Student: How does a nanobody grip a site that mixes an exposed strand edge, hydrophobic patches and charged side chains? The target is an oxidoreductase FAD/NAD(P)-binding domain-containing protein from Aphanomyces.

Target sequence: MLGPQGSFGYSGVGTISLSPSVAARPVKDIAMVAAGSGITPMLTLINAVMRGSVFDTTKLTLIYCNRSPAHVIAKSTLAPLHNMFPGRFRWLNVLSTDGGGGGEKKEADDEDVKPFVVGSRLTRAMLEANLPPPSDQVCVVFCGPPSFDEFVGVELRALGYPWVHQF

Starting nanobody: EVQLVESGGGLVQAGGSLRLSCAASGRTSSIKAMGWFRQAPGKERTFVARISLSDGSTYYADSVKGRFTISRDNAKNTVYLQMNSLKPEDTAIYYCAAEIDKGKTSFYAYWGQGTQVTVSS

Structure prediction before any mutation:
Amino acid sequence: MLGPQGSFGYSGVGTISLSPSVAARPVKDIAMVAAGSGITPMLTLINAVMRGSVFDTTKLTLIYCNRSPAHVIAKSTLAPLHNMFPGRFRWLNVLSTDGGGGGEKKEADDEDVKPFVVGSRLTRAMLEANLPPPSDQVCVVFCGPPSFDEFVGVELRALGYPWVHQF
Amino acid sequence: EVQLVESGGGLVQAGGSLRLSCAASGRTSSIKAMGWFRQAPGKERTFVARISLSDGSTYYADSVKGRFTISRDNAKNTVYLQMNSLKPEDTAIYYCAAEIDKGKTSFYAYWGQGTQVTVSS
């Protein structure tokens, strides 16, 4: 019997918790794979890591999947971190379209979105190429619509990440 | 309550082969997959190979694809790693690990004590 139900927590300086009954673990990298509004728990985690202790050197990778640049939210939080801390925070946008077909203009969130990939959904090859290699010092978290979560969960386990959590 | 014991490590010349074994005992019914990880001196413990216990599917780190094969004997609760065409960079302590799911979290909860593999040039 495995004890209590697992839950994800970040206690600072690269320390994660997957369950109250499992010892917290040190990591060097936290990878985040998000789609749409699934960015919300990632923003909480990014804030805890980037605005925490000065001794926290944990690296963050965010793969953020949306239909188009207009659908990318939280640009006012993500763009400064990406530009100011490139050695600690990578932000990679996977977009289904470039938005040219009928663009919506949003006043507050019209920051530059630099696409990493346009015209594609997330693939295993993108995960392999862009996430930190799997090791016991890497944790991967993900959140999105049900079909996204099913796909990402299967792929991350297949790729051998030893610490994987779905928000 | 799950114990994993590795064996089969040793010293081998480059180009040679070794077969590692991992015997699982205890309450093994909760295990979803078995994997091998390795830790070279001064480095983090990194993924090598995984086999799903539900459908037998396998996955390998790029550095070992085509050279290593993971397999399982379900009747013996044993997982194997066949290592061919060994290179000096394969020198490491090799750990067997067992993956479980707990709610929305998947992680390797059980680890063996490791077996040393040394590949001389």

Tutor: It has to satisfy backbone and side chains together. All complexes here are modelled, so the binding outcomes drawn from them are predictions, not measurements. In the binder's CDR3 loop, Lys104, Ser106 and Tyr108 form backbone hydrogen bonds with target Gln166, Val164 and Pro162. Its framework meets the target loop around Asp136, and its CDR2 loop meets the helix carrying target Arg157.

Student: What does Lys104His do in the binder's CDR3?

Tutor: It is predicted to weaken binding. Histidine, like lysine, lies against target Gln166 and pairs with its backbone, so the contacts leave the loss unexplained.

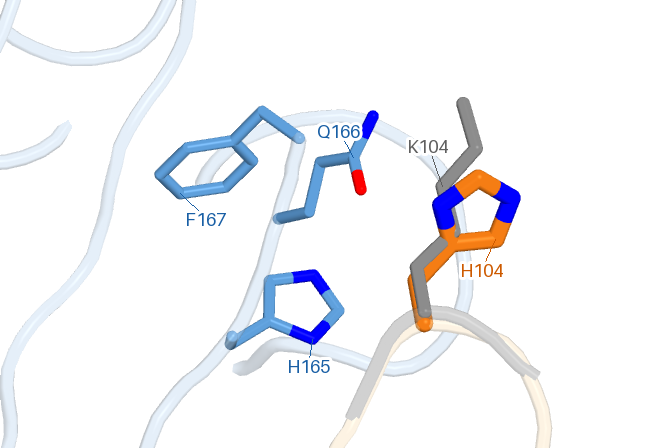
Lys104His near target His165, Gln166 and Phe167, with the old side chain gray, the new one orange and target residues blue. Here and below, any dashes link polar atoms that lie close in one sampled model; the text counts only contacts that most of the models share.

Student: And Tyr110Glu, at the end of that loop?

Tutor: The predicted effect is strongly negative. Tyr110 has no lasting contact with the target, yet the mutant cannot be placed reliably. Perhaps the ring supports the loop's shape in a way a charged side chain cannot.

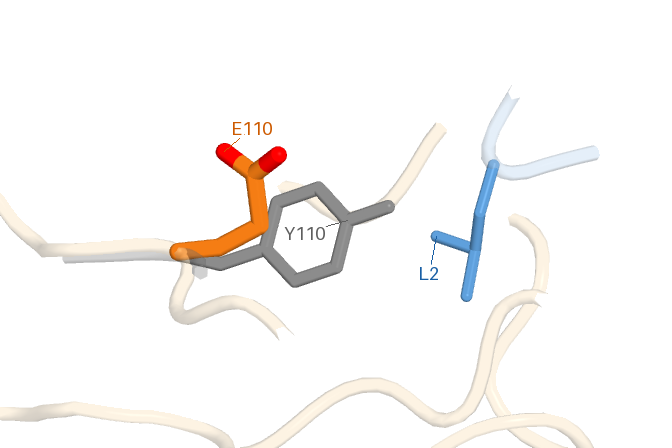
Tyr110Glu laid onto the earlier pose, with target Leu2.

Student: What about Tyr59Phe in CDR2?

Tutor: It comes out behind in the prediction. The ring still touches target Ala158 and Leu159 and now meets Arg124, but without the hydroxyl it loses its hydrogen bond to Glu128. A new bond from binder Ser106 to target Arg157 apparently does not compensate.

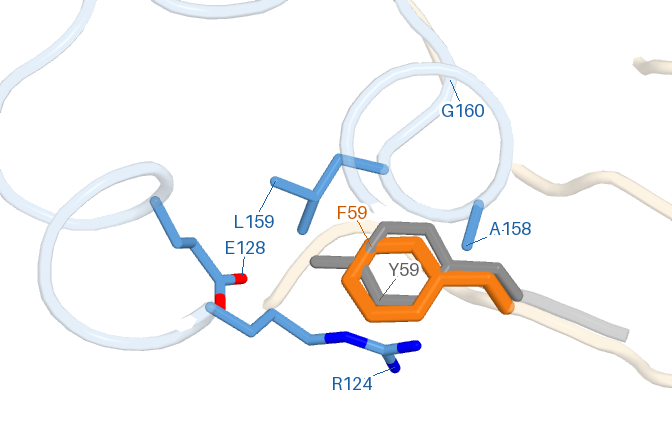
Tyr59Phe beside target Arg124, Glu128, Ala158 and Leu159.

Student: How does Phe107Leu fare in CDR3?

Tutor: It is predicted to strengthen binding and becomes the running best. Leucine keeps the hydrophobic contact with target Trp163 but gives up Val22, while binder Tyr59 loses target Glu128 and Leu159. Those losses do not account for the gain.

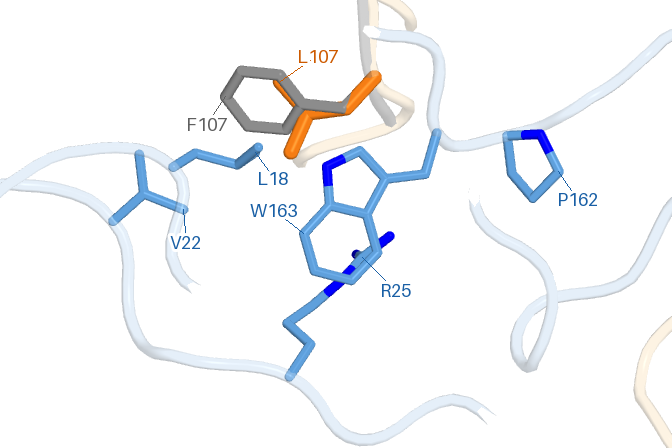
Phe107Leu near target Leu18, Val22 and Trp163.

Student: Suppose we combine Arg50Tyr and Tyr59Trp in CDR2 with Lys104Ile?

Tutor: That mutant falls far behind in the prediction. Before, Arg50 lay against target Arg157 despite their like charges, Tyr59 against Arg124 and Ala158, and Lys104 against Gln166. Now no dependable arrangement emerges, and no single change can be blamed.

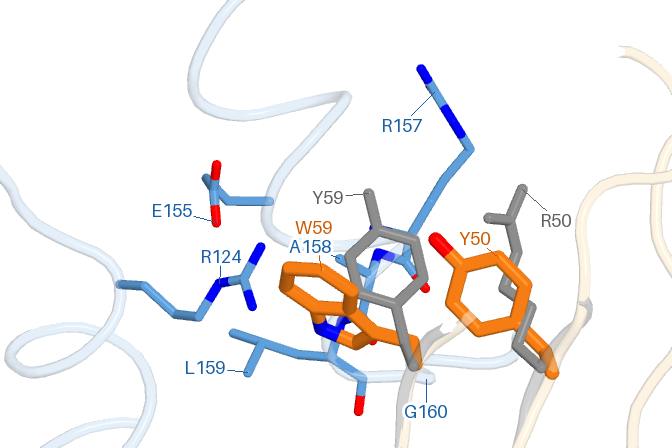
Tyr59Trp and Arg50Tyr laid onto the earlier pose, near target Arg124, Arg157 and Ala158.

Student: And Arg50Ser, Leu107Ala and Tyr108Ser?

Tutor: Together they are predicted to weaken binding greatly, leaving the binder's placement uncertain. The old side chains covered target Arg157, Trp163 and Pro162, respectively. Shrinking them all plausibly removes too much packing surface.

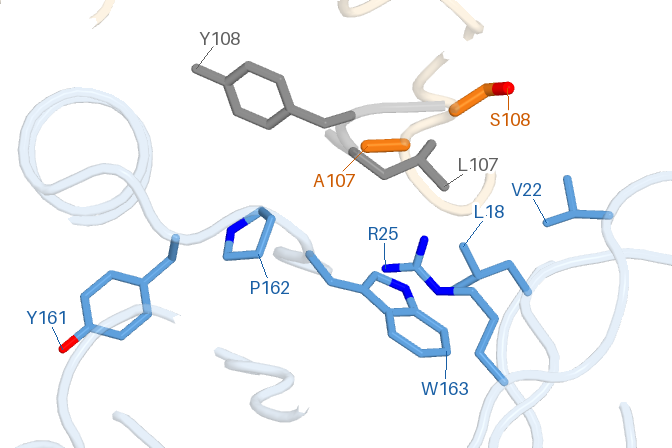
Leu107Ala and Tyr108Ser laid onto the earlier pose, near target Pro162 and Trp163.

Student: What happens with Ser106Leu alone?

Tutor: The predicted effect is large and negative. Serine sat against target Arg157 while pairing with the backbone of Val164, and leucine yields no trustworthy complex. Its branched, nonpolar side chain may fit poorly there.

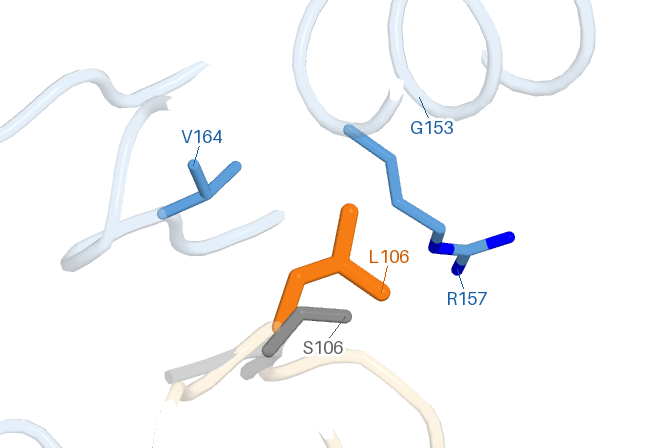
Ser106Leu near target Gly153, Arg157 and Val164.

Student: What about Lys102Glu, Thr105Ser and Leu107Phe, all in CDR3?

Tutor: This mutant comes out ahead in the prediction, and all three changes enter the running best. Glu102 hydrogen-bonds to target Ser19 as well as Ser21, which lysine already reached. Ser105 keeps the bond to target His165 and trades packing against Leu18 for bonds to that residue's backbone and to Ser7. The restored Phe107 spreads beyond target Trp163 to Leu18, Ser19 and Val22, and binder Tyr59 regains Glu128 and Leu159. Carboxylate and hydroxyl groups suit the target's serines, but this comparison cannot divide the credit.

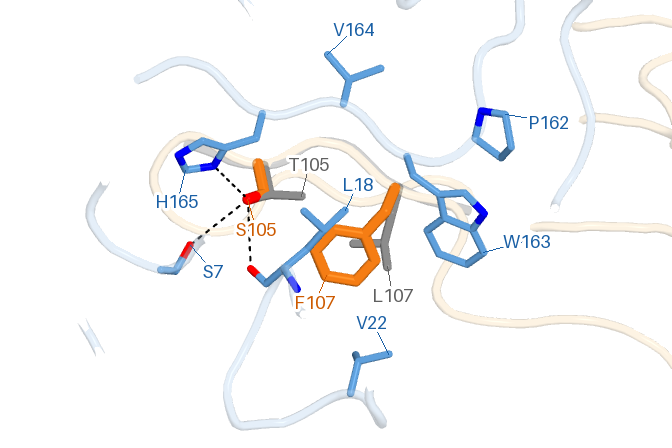
Leu107Phe and Thr105Ser among target Ser7, Leu18, Val22, Trp163 and His165.

Student: From there, what do Lys104Arg, Ser105Thr and Phe107Tyr do?

Tutor: They are predicted to weaken binding. Arg104 adds hydrogen bonds to target Gln5 and the backbone of Phe167. However, Thr105 loses target Ser7, Tyr107 loses Leu18 and Ser19, and binder Arg45 no longer packs against Asp136. New hydrogen bonds need not improve the interface as a whole.

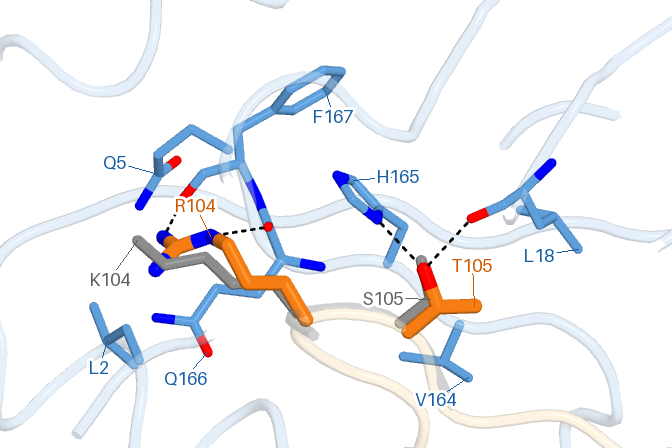
Lys104Arg and Ser105Thr near target Gln5, Leu18, His165, Gln166 and Phe167.

Student: And Lys104Leu, Ser106Phe and Tyr108Met?

Tutor: They land far behind in the prediction, with no settled binding geometry. All three replaced residues paired with the target backbone, at Gln166, Val164 and Pro162. Those bonds use main-chain atoms, but the side chains may help keep them aligned.

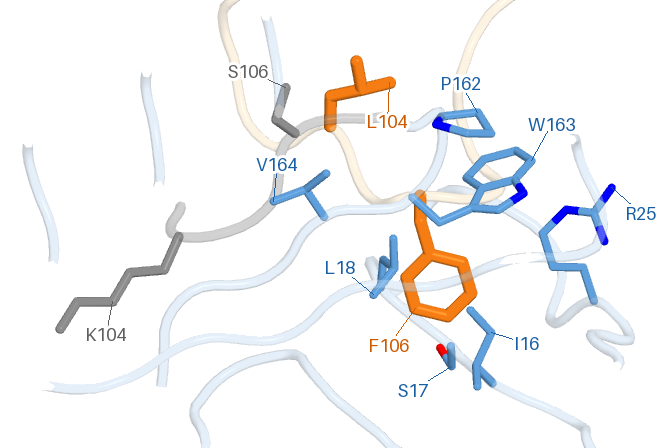
Ser106Phe and Lys104Leu laid onto the earlier pose, with target Leu18, Trp163 and Val164.

Student: What if Ser106Phe comes with Ser105Thr and Tyr108Phe?

Tutor: The predicted effect is negative. Phe106 keeps its backbone bond and touches target Leu156, Arg157 and Val164, so bulk can fit here. Phe108 holds target Pro162 as tyrosine did, and binder Asp101 gains a salt bridge to Arg157. Against that, Thr105 loses its bond to the backbone of target Leu18, Tyr59 loses Glu128 and Leu159, and Glu102 loses Ser21. These losses may outweigh the new contacts.

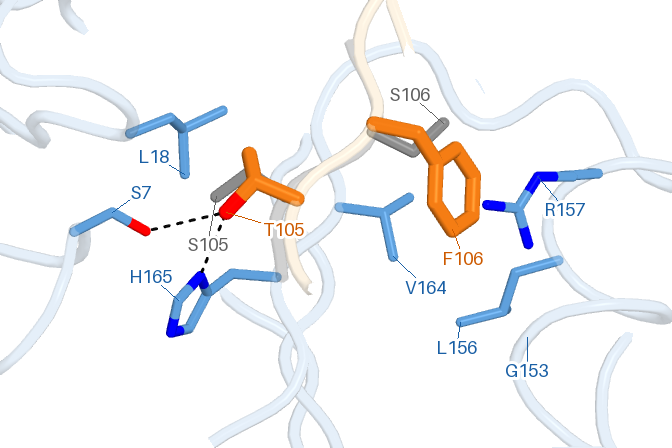
Ser106Phe and Ser105Thr near target Leu18, Leu156, Arg157, Val164 and His165.

Student: How does Tyr108Asn do by itself?

Tutor: It is predicted to weaken binding sharply. Tyrosine rested on target Pro162 and bonded to its backbone, whereas the mutant has no reliable pose. Aromatic rings stack well on proline, and a small amide probably cannot replace that surface.

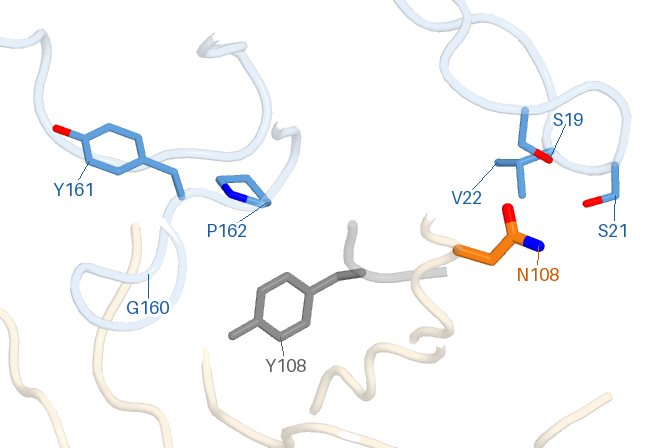
Tyr108Asn laid onto the earlier pose, near target Gly160, Tyr161 and Pro162.

Student: And Ser105Thr by itself?

Tutor: It comes out behind in the prediction. Threonine keeps the bonds to target His165 and the Leu18 backbone and adds packing on Leu18, but loses Ser7. Binder Phe107 also loses its contact with Leu18, and Arg45 its packing against Asp136. The extra methyl may compete with the ring for Leu18.

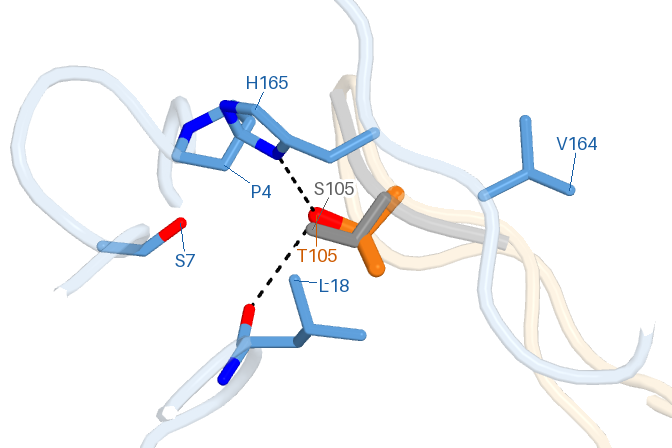
Ser105Thr beside target Ser7, Leu18 and His165.

Student: What about Glu99Lys, Ser106Asn and Tyr108Trp in CDR3?

Tutor: The predicted effect is strongly negative, and the new contacts cannot be read with confidence. Glu99 and Ser106 both touched target Arg157, and Tyr108 covered Pro162. Lysine might repel the arginine, or tryptophan might be too large, but the causes are entangled.

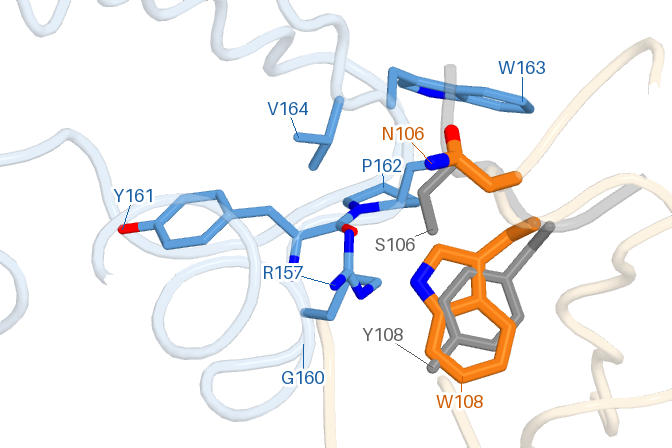
Ser106Asn and Tyr108Trp laid onto the earlier pose, near target Arg157, Pro162 and Val164.

Student: What does Ser106Gly do?

Tutor: It drops far behind in the prediction. Glycine keeps the backbone bond to target Val164 but loses the contact with Arg157. Binder Glu99 and Asp101 gain salt bridges to that arginine, while framework Phe47 loses its backbone bond to target Pro134. A more flexible loop may shift how the whole binder sits.

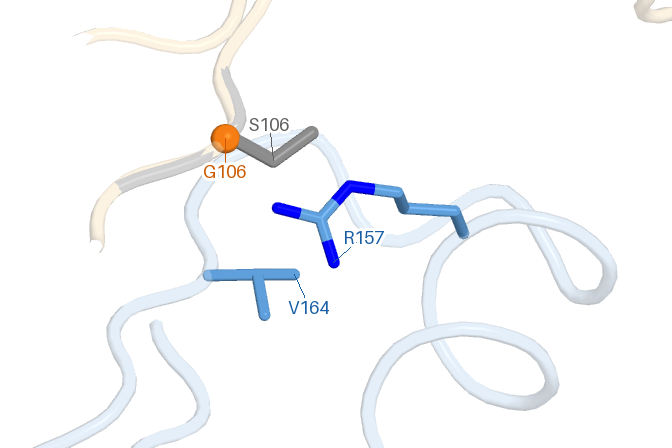
Ser106Gly beside target Arg157 and Val164.

Student: And Asp101Glu, Lys104Tyr and Phe107Leu?

Tutor: They are predicted to weaken binding greatly, and no convincing complex forms. Asp101 only grazed target Arg157, Lys104 paired with Gln166, and Phe107 covered the patch around Val22 and Trp163. Leu107 was favorable earlier, but in a different loop sequence, so the cause remains open.

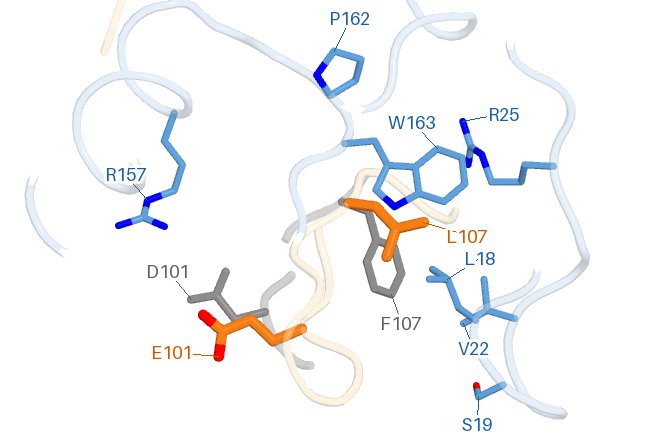
Phe107Leu and Asp101Glu with target Leu18, Val22, Arg157 and Trp163.

Student: What about Asp101Ile alone?

Tutor: The predicted effect is positive, making this the running best. Where aspartate hardly reached target Arg157, isoleucine rests against it. Arginine has a hydrocarbon stem and a flat face, which may explain why a nonpolar partner suits it. Elsewhere, binder Asp62 no longer sits close to the like charge of target Glu128, and Ser105 loses its bond to Ser7, which therefore seems dispensable.

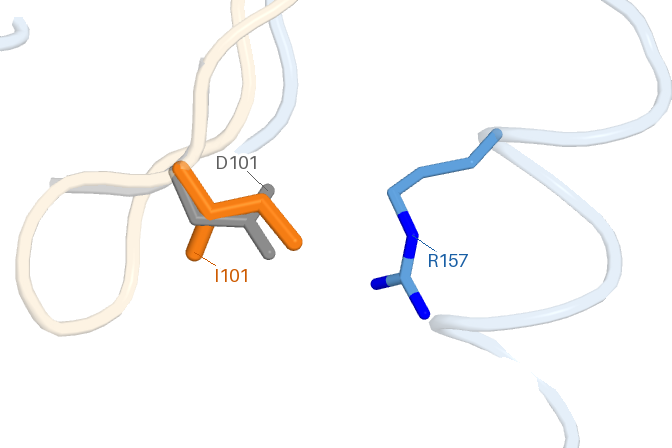
Asp101Ile beside target Arg157.

Student: Which design is best overall?

Tutor: That one, which comes out far ahead of the start in the prediction. It carries Asp101Ile, Lys102Glu and Thr105Ser, with position 107 back at phenylalanine.

Final sequence: EVQLVESGGGLVQAGGSLRLSCAASGRTSSIKAMGWFRQAPGKERTFVARISLSDGSTYYADSVKGRFTISRDNAKNTVYLQMNSLKPEDTAIYYCAAEIIEGKSSFYAYWGQGTQVTVSS

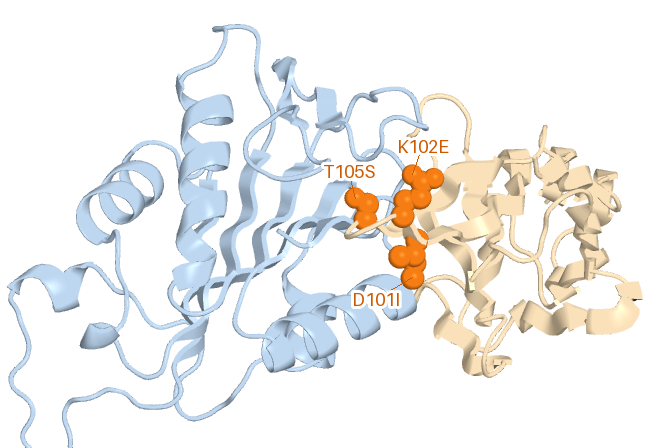
The final complex, with the target pale blue, the binder pale orange and side chains that differ from the start as orange spheres.

Student: So what does this target want from a binder?

Tutor: The predictions favor a CDR3 that pairs with the target's strand edge through Lys104, Ser106 and Tyr108. Binder Phe37 and residues 44 to 47 supply a framework surface, including the salt bridge from Arg45 to target Asp136, while Tyr59 offers a hydroxyl to target Glu128.

Within CDR3, they favor nonpolar isoleucine at 101 against target Arg157, serine at 105 and 106, and a tyrosine-sized ring at 108 over target Pro162. Position 107 suits a hydrophobic side chain on target Trp163: leucine leads in the starting loop, while the best design has phenylalanine. Glu102 reaches the target's serines, though its own contribution is never isolated.

The predictions disfavor histidine at 104, threonine at 105, leucine or glycine at 106, asparagine at 108 and loss of the Tyr59 hydroxyl. They also warn against glutamate in place of Tyr110, even though that residue makes no steady contact with the target.